# Minibinder edits against a bacterial pyrophosphokinase

The target is bacterial 2-amino-4-hydroxy-6-hydroxymethyldihydropteridine pyrophosphokinase.

Target sequence: MTTAYLGLGSNQDAKSNIRAGIRVLDRTFSDAVFSPVYRSSAVGFSGNDFLNCAARIDTDLSPSELKDWLSALEDAYGRDRSQPKFSDRTLDIDILLHGDKVGEFDGLTLPRGEILKYAHVLRPLADLAPDLKHPETGKTFAEHWDEFDGDRSLVRVEDLPD

Starting binder sequence: NLRKKIKEMAKDAAEYFGLSEEEQIELAAMLLVAAILARKRAKKKIDDEEEIMKKVLKEILKEMAKNLKKELGDKKAVDKFKKKLYKKYVK

Nothing here has been measured: every structure and every effect on binding is a model's prediction.

## Round 1: Ile25Phe

Predicted binding change for Ile25Phe: a decrease. Ile25, on the binder's second helix, rests against target Ala76 and Tyr77. Phenylalanine keeps both and reaches Leu73, but binder Arg3 and Ala29 lose their packing against target Ala72 and Trp69, respectively. The ring may cost more in neighboring contacts than it adds. The starting design remains the parent sequence.

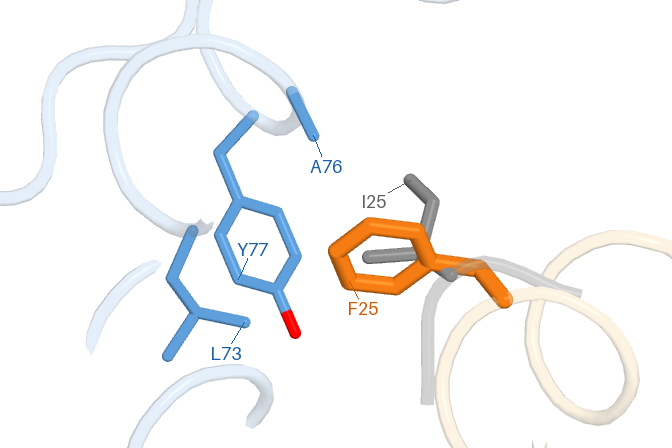
Ile25Phe beside target Leu73, Ala76 and Tyr77, with the old side chain gray, the new one orange and target residues blue. Only one of the repeated predictions is pictured each time, with dashes for its possible hydrogen bonds; the text goes by what most predictions agree on, which may be fewer bonds.

## Round 2: Glu22Tyr

The predicted outcome of Glu22Tyr is no real change in binding. On the second helix, Glu22 forms salt bridges with target Arg19 and Arg23, whereas tyrosine lies against Ala20 and Tyr77. Trading charge pairing for aromatic packing seems to come out even, and the edit is not kept.

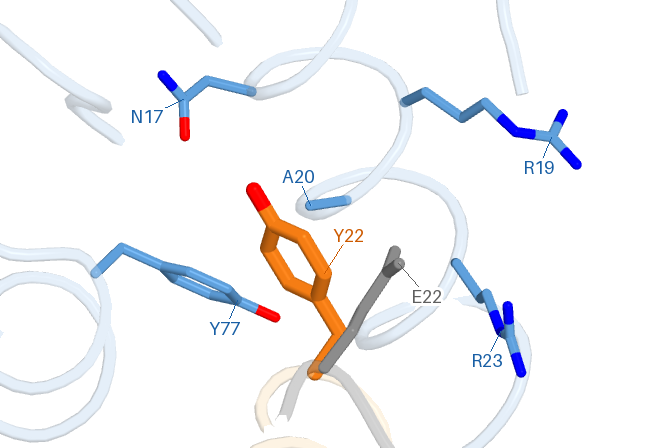
Glu22Tyr with target Asn17, Arg19, Ala20, Arg23 and Tyr77.

## Round 3: Glu71Asp

For the Glu71Asp variant, predicted affinity declines sharply. Glu71, on the binder's third helix, leans on target Arg27. The shorter aspartate makes a salt bridge to that arginine, but the binder adopts a different pose. An attractive charge pair may be worth little if the rest of the interface shifts. Glu71 stays.

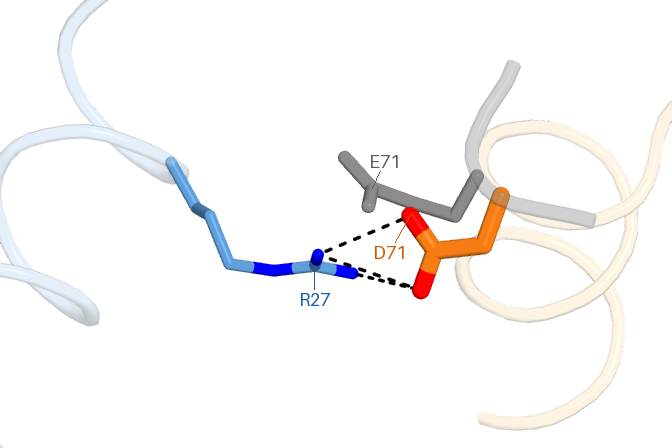
Glu71Asp with target Arg27.

## Round 4: Ala28Leu

What Ala28Leu does is boost predicted binding. Ala28, on the second helix, has no consistent target contact, and leucine only grazes target Ala76. So light a touch hardly explains the gain, though leucine may also steady the binder's own packing. This variant becomes the parent sequence.

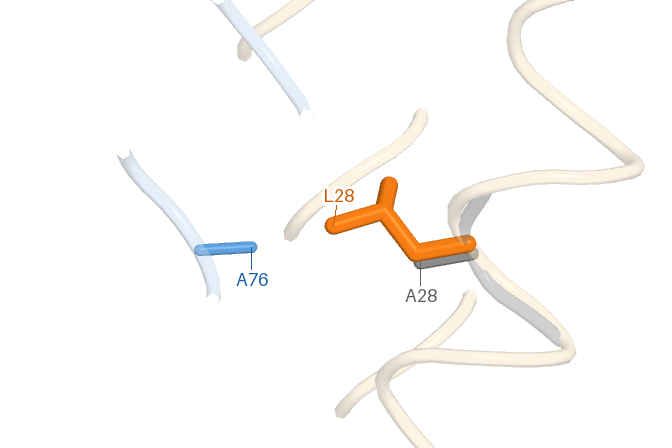
Ala28Leu with target Ala76.

## Round 5: Lys40Arg + Asn67Val

Predicted binding change for Lys40Arg + Asn67Val: an increase. On the second helix, arginine preserves lysine's salt bridge to target Glu65 and its hydrogen bond to the backbone of Asp60. On the third, Val67 brushes target Arg27, where asparagine had no steady contact in the parent sequence.

Binder Glu26 also gains packing against target Arg23, and binder Met30 against Arg27 and Thr28, suggesting a closer fit. Neither edit can be credited separately, and both enter the parent sequence.

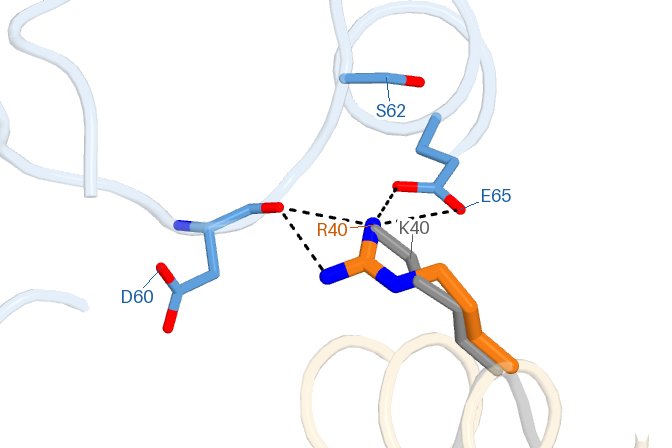
Lys40Arg with target Asp60, Ser62 and Glu65.

## Round 6: Glu21Asn + Arg40Leu

The predicted outcome of Glu21Asn + Arg40Leu is a large loss of binding. The variant has no reliable pose, so its contacts are unknown. Asparagine removes a negative charge near target Asp80, but leucine cannot reproduce Arg40's side-chain bonds to target Asp60 and Glu65. That loss is the likelier cause, though it is not isolated. Neither edit is kept.

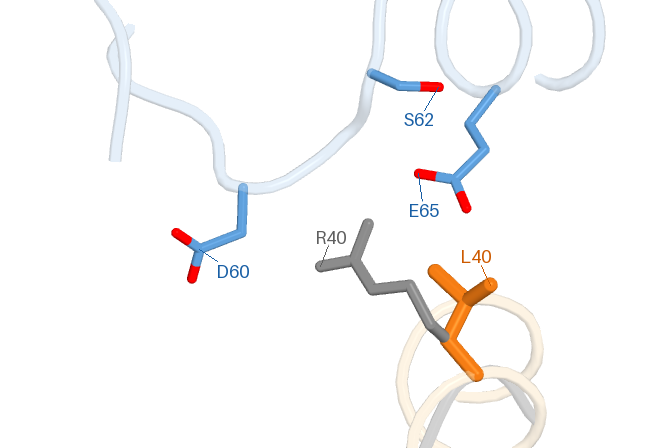
Arg40Leu laid onto the parent sequence's pose, with target Asp60, Ser62 and Glu65.

## Round 7: Ile25Phe

For the Ile25Phe variant of the current parent sequence, predicted affinity holds steady. The ring keeps target Tyr77, gives up Ala76 and reaches Val24 and Leu73. Binder Glu22, Ala29 and Ile36 gain packing against target Arg23, Leu73 and Trp69, respectively. The same edit was unfavorable in round 1, so its effect appears to depend on the surrounding sequence. It is not adopted here.

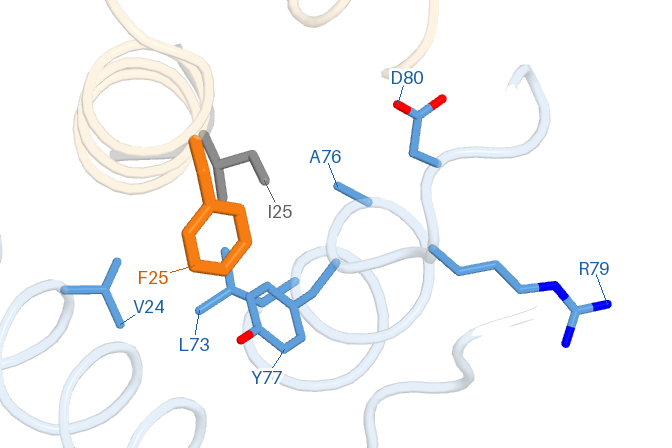
Ile25Phe with target Val24, Leu73, Ala76, Tyr77, Arg79 and Asp80.

## Round 8: Ala29Gly

Ala29Gly reduces predicted binding. Binder Ala29 both packs against target Trp69 and hydrogen-bonds to it through its own backbone. Glycine keeps only the hydrogen bond. In this sequence, nothing seems to make up for the missing methyl group, and glycine also tends to loosen helices. The parent sequence is unchanged.

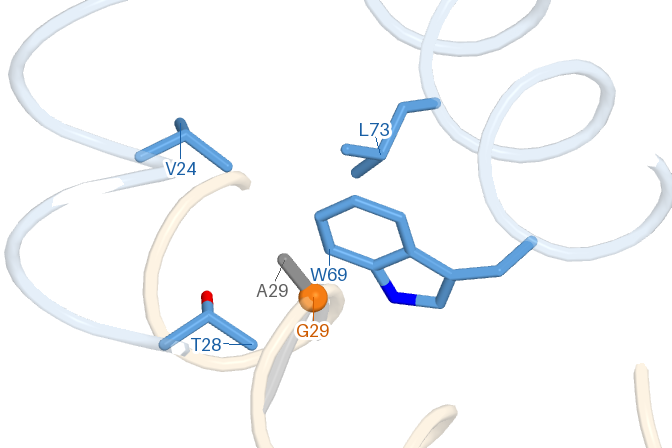
Ala29Gly with target Val24, Thr28, Trp69 and Leu73.

## Round 9: Glu26Arg + Ile36Tyr + Leu37Phe + Glu71Leu

Predicted binding change for Glu26Arg + Ile36Tyr + Leu37Phe + Glu71Leu: a steep decrease. No dependable pose emerges. In the parent sequence, Glu26 pairs with target Arg23 and Arg27, and Glu71 with Arg27. The edits remove both acids and bring a positive charge to that basic patch. They also put bulky rings where Ile36 and Leu37 fit around target Leu61. Either problem could contribute, and the set is dropped.

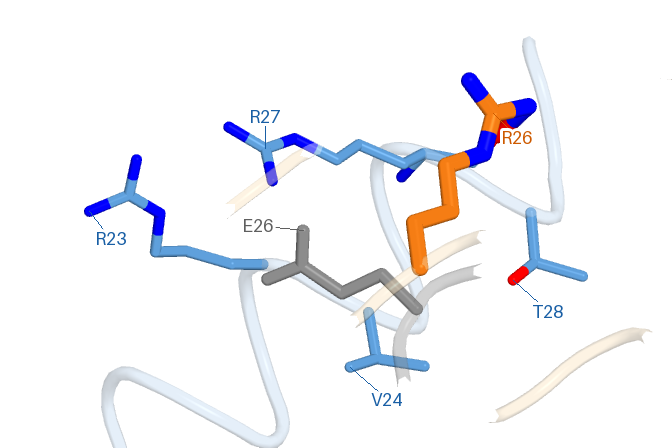
Glu26Arg with target Arg23, Val24, Arg27 and Thr28.

## Round 10: Ile25Asp + Val33Pro + Ile36Lys + Arg40Lys

The predicted outcome of Ile25Asp + Val33Pro + Ile36Lys + Arg40Lys is a severe loss of binding. The model cannot place this variant with confidence. Charges replace the hydrophobic side chains facing target Tyr77 and Leu61, and proline may disrupt the second helix where Val33 meets target Thr28 and Trp69. Lys40 served in earlier designs and is the least suspect edit. None is retained.

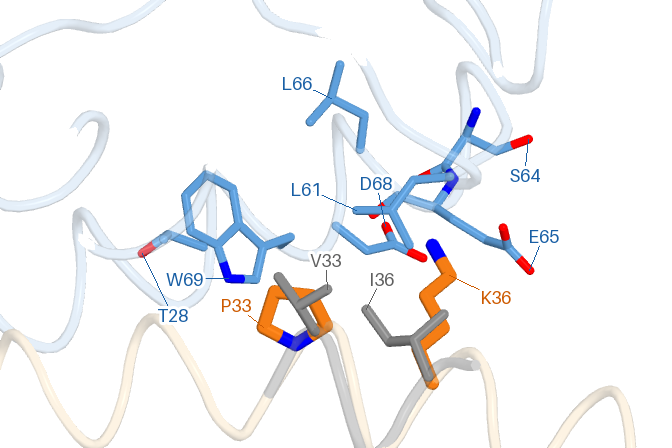
Val33Pro and Ile36Lys laid onto the parent sequence's pose, with target Thr28, Leu61, Glu65 and Trp69 among the residues drawn.

## Round 11: Glu23Gly + Glu26Thr + Val33His + Ile36Tyr

For the Glu23Gly + Glu26Thr + Val33His + Ile36Tyr variant, predicted affinity declines. His33 adds contacts with target Phe29 and Leu61, while Tyr36 reaches Trp69 and hydrogen-bonds to Asp68. However, Gly23 loses a faint contact with target Arg23 and Arg27, and Thr26 merely rests on Arg27, without glutamate's salt bridges. The lost charge pairing may outweigh the added packing. The parent sequence stands.

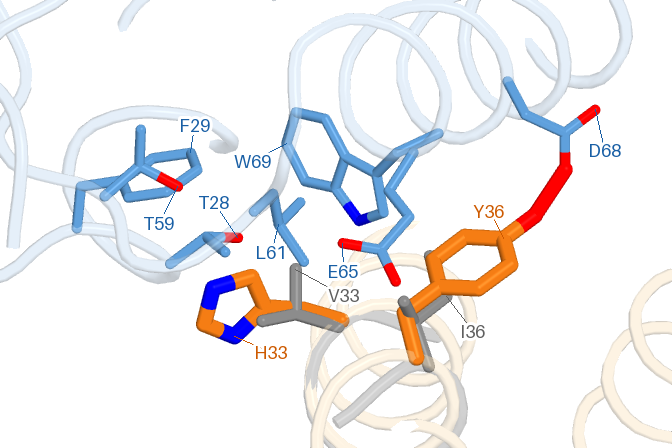
Val33His and Ile36Tyr with target Thr28, Phe29, Thr59, Leu61, Glu65, Asp68 and Trp69.

## Round 12: Arg3Gln + Gln24Glu + Glu26Ile + Ile36Val

Together, Arg3Gln + Gln24Glu + Glu26Ile + Ile36Val weaken predicted binding. Ile26 touches target Val24 and Arg27 but cannot form salt bridges, a plausible contributor. On the first helix, Gln3 only skims target Ala72, where arginine packed. Val36 keeps isoleucine's partners, and position 24 still has no steady contact. Binder Met30 and Leu37 lose touch with target Arg27 and Leu61, respectively. These edits are discarded.

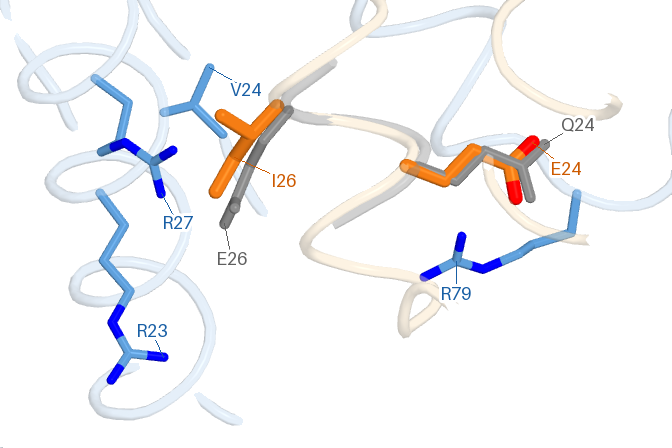
Glu26Ile and Gln24Glu with target Arg23, Val24, Arg27 and Arg79.

## Round 13: Val33Lys

Predicted binding change for Val33Lys: essentially none. Valine sits against target Thr28 and Trp69. Lysine leaves Trp69, lies along Thr28 and Phe29, and hydrogen-bonds to the Thr28 backbone. Binder Leu32 and Ile36 pick up target Ala72 and Trp69, respectively, while binder Ile25 loses Ala76. The exchanges appear to balance, and the parent sequence keeps valine.

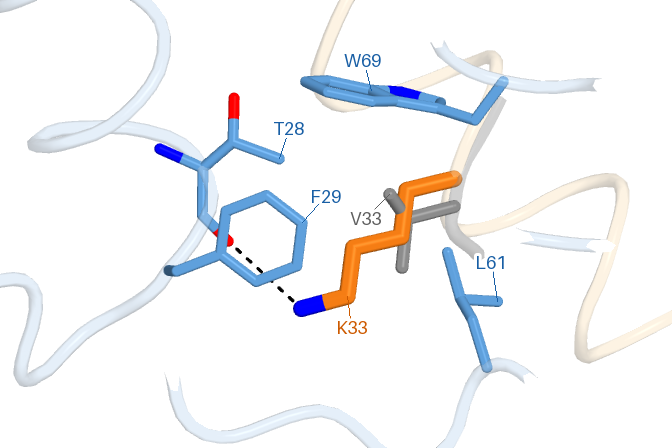
Val33Lys with target Thr28, Phe29, Leu61 and Trp69.

## Round 14: Gln24Glu

The predicted outcome of Gln24Glu is no appreciable change in binding. Glutamine makes no regular target contact, whereas glutamate forms a salt bridge with Arg79 in a target loop. Such a pair at the edge of an interface may barely repay the cost of shedding water. The edit is not carried forward.

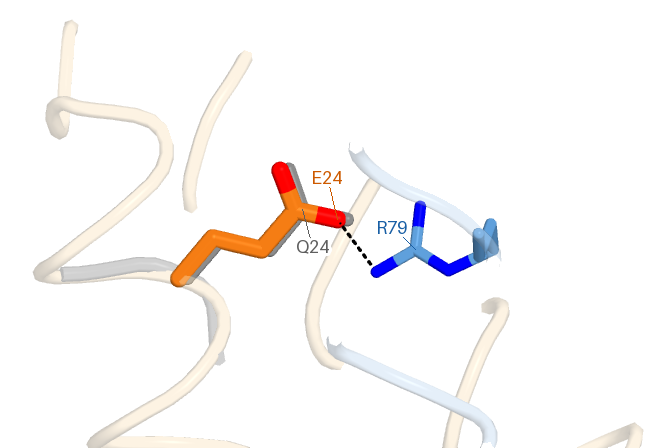
Gln24Glu with target Arg79.

## Round 15: Arg3Gln + Glu21Asp + Glu26Lys + Val67Tyr

For the Arg3Gln + Glu21Asp + Glu26Lys + Val67Tyr variant, predicted affinity falls steeply. Lys26 lies against target Arg23 and Arg27, probably turning attraction into repulsion. Gln3 hardly reaches target Ala72, and packing by binder Ile25 and Met30 thins. Asp21 no longer sits close to target Asp80, and Tyr67 packs against Arg27, but these do not appear to compensate. The parent sequence stays.

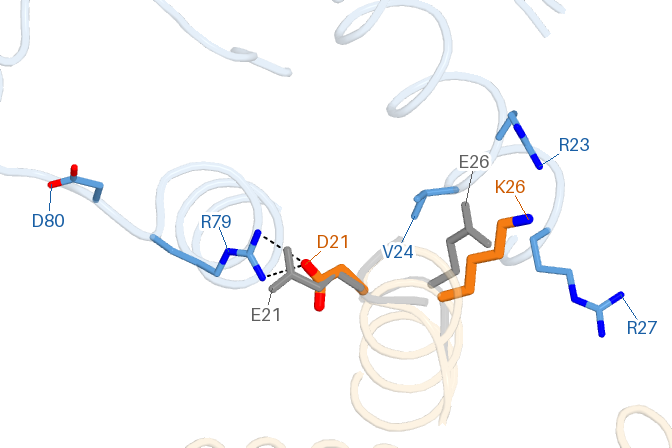
Glu26Lys and Glu21Asp with target Arg23, Val24, Arg27, Arg79 and Asp80.

## Round 16: Glu22Leu + Gln24Arg + Leu37Met + Glu71Lys

What Glu22Leu + Gln24Arg + Leu37Met + Glu71Lys does is lower predicted binding. Leu22 gains packing against target Ala20 and Arg23, and Arg24 pairs with target Asp80. But Lys71 replaces a salt bridge to target Arg27 with a like charge, and Met37 keeps Asp60 while losing Leu61. Binder Met30 also comes away from target Arg27 and Thr28. The charge reversal is a reasonable suspect, and nothing is kept.

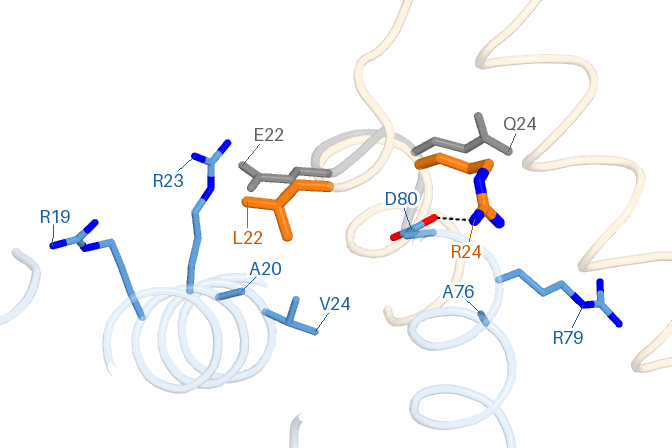
Glu22Leu and Gln24Arg with target Arg19, Ala20, Arg23, Val24, Ala76, Arg79 and Asp80.

## Round 17: Met30His + Arg40Gln

Predicted binding change for Met30His + Arg40Gln: a large decrease. Methionine lies against target Arg27 and Thr28, which histidine scarcely reaches. Gln40 hydrogen-bonds to target Glu65 but gives up the salt bridge and the bond to the Asp60 backbone. Both sites seem weakened, in unknown proportion, and both edits are dropped.

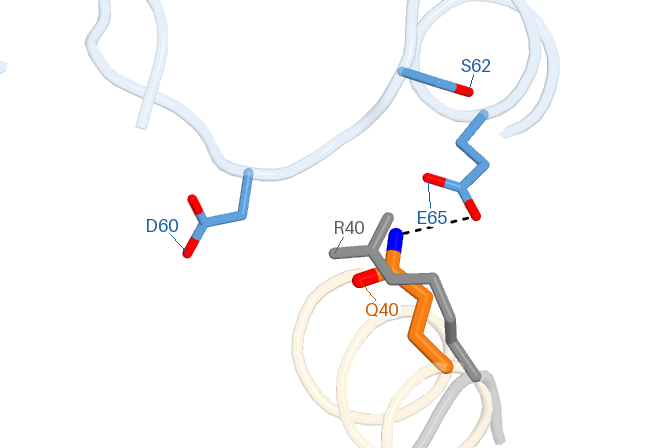
Arg40Gln with target Asp60, Ser62 and Glu65.

## Round 18: Glu22Asp + Ile25Phe + Ala29Gly + Val33Lys

The predicted outcome of Glu22Asp + Ile25Phe + Ala29Gly + Val33Lys is a gain in binding. Phe25 now nestles among target Ala20, Val24, Leu73, Tyr77 and Leu91. Gly29 keeps its backbone bond to target Trp69, Lys33 engages Thr28 and Phe29 as in round 13, and Asp22 loses a marginal contact with Arg19. Binder Arg3 gains a hydrogen bond to the target Asp68 backbone, and binder Lys7 and Leu32 reach target Ala76 and Ala72, respectively. Binder Glu26 loses target Val24.

Alone, Ile25Phe, Ala29Gly and Val33Lys were each neutral or unfavorable. Glycine may make room for the ring to settle deeper, but no variant isolates that pairing. The whole set is carried forward.

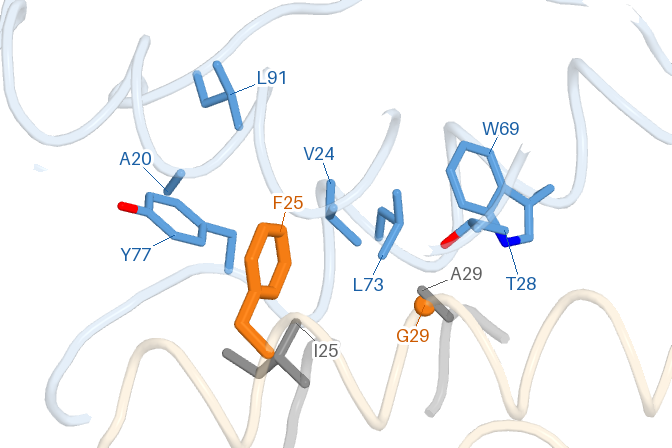
Ile25Phe and Ala29Gly with target Ala20, Val24, Thr28, Trp69, Leu73, Tyr77 and Leu91.

## Resulting design

The round 18 variant is the best overall, with a confidently modelled interface and far better predicted binding than the start. It carries Glu22Asp + Ile25Phe + Ala28Leu + Ala29Gly + Val33Lys + Lys40Arg + Asn67Val.

Final binder sequence: NLRKKIKEMAKDAAEYFGLSEDEQFELLGMLLKAAILARRRAKKKIDDEEEIMKKVLKEILKEMAKVLKKELGDKKAVDKFKKKLYKKYVK

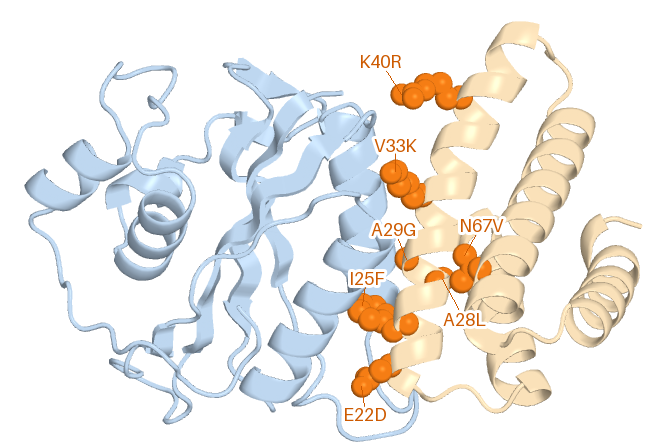
The final complex, with the target pale blue, the binder pale orange and side chains that differ from the start as orange spheres.

## What the target wants from a binder

The predictions favor an interface carried by the binder's second helix, with nonpolar packing flanked by complementary charges. Glutamates at binder positions 26 and 71 suit the basic patch of target Arg23 and Arg27. Position 40 favors a long, positive side chain that reaches target Glu65 and the Asp60 backbone. Every variant lacking one of these charges fares worse, though always alongside other edits.

For packing, the predictions favor hydrophobic side chains at binder positions 25, 30, 32, 36 and 37, and leucine at 28. Position 29 stays small against target Trp69, and 33 accepts valine or lysine. Phe25 and Gly29 are favored only in a combination that also includes Asp22 and Lys33.

The predictions argue against positive charges facing target Arg23 and Arg27 and against shortening binder Glu71. Proline in the main helix and charges at binder positions 25 and 36 also look risky, although they were only tried together. Single edits that add contacts at peripheral binder positions 22 and 24 bring no predicted benefit.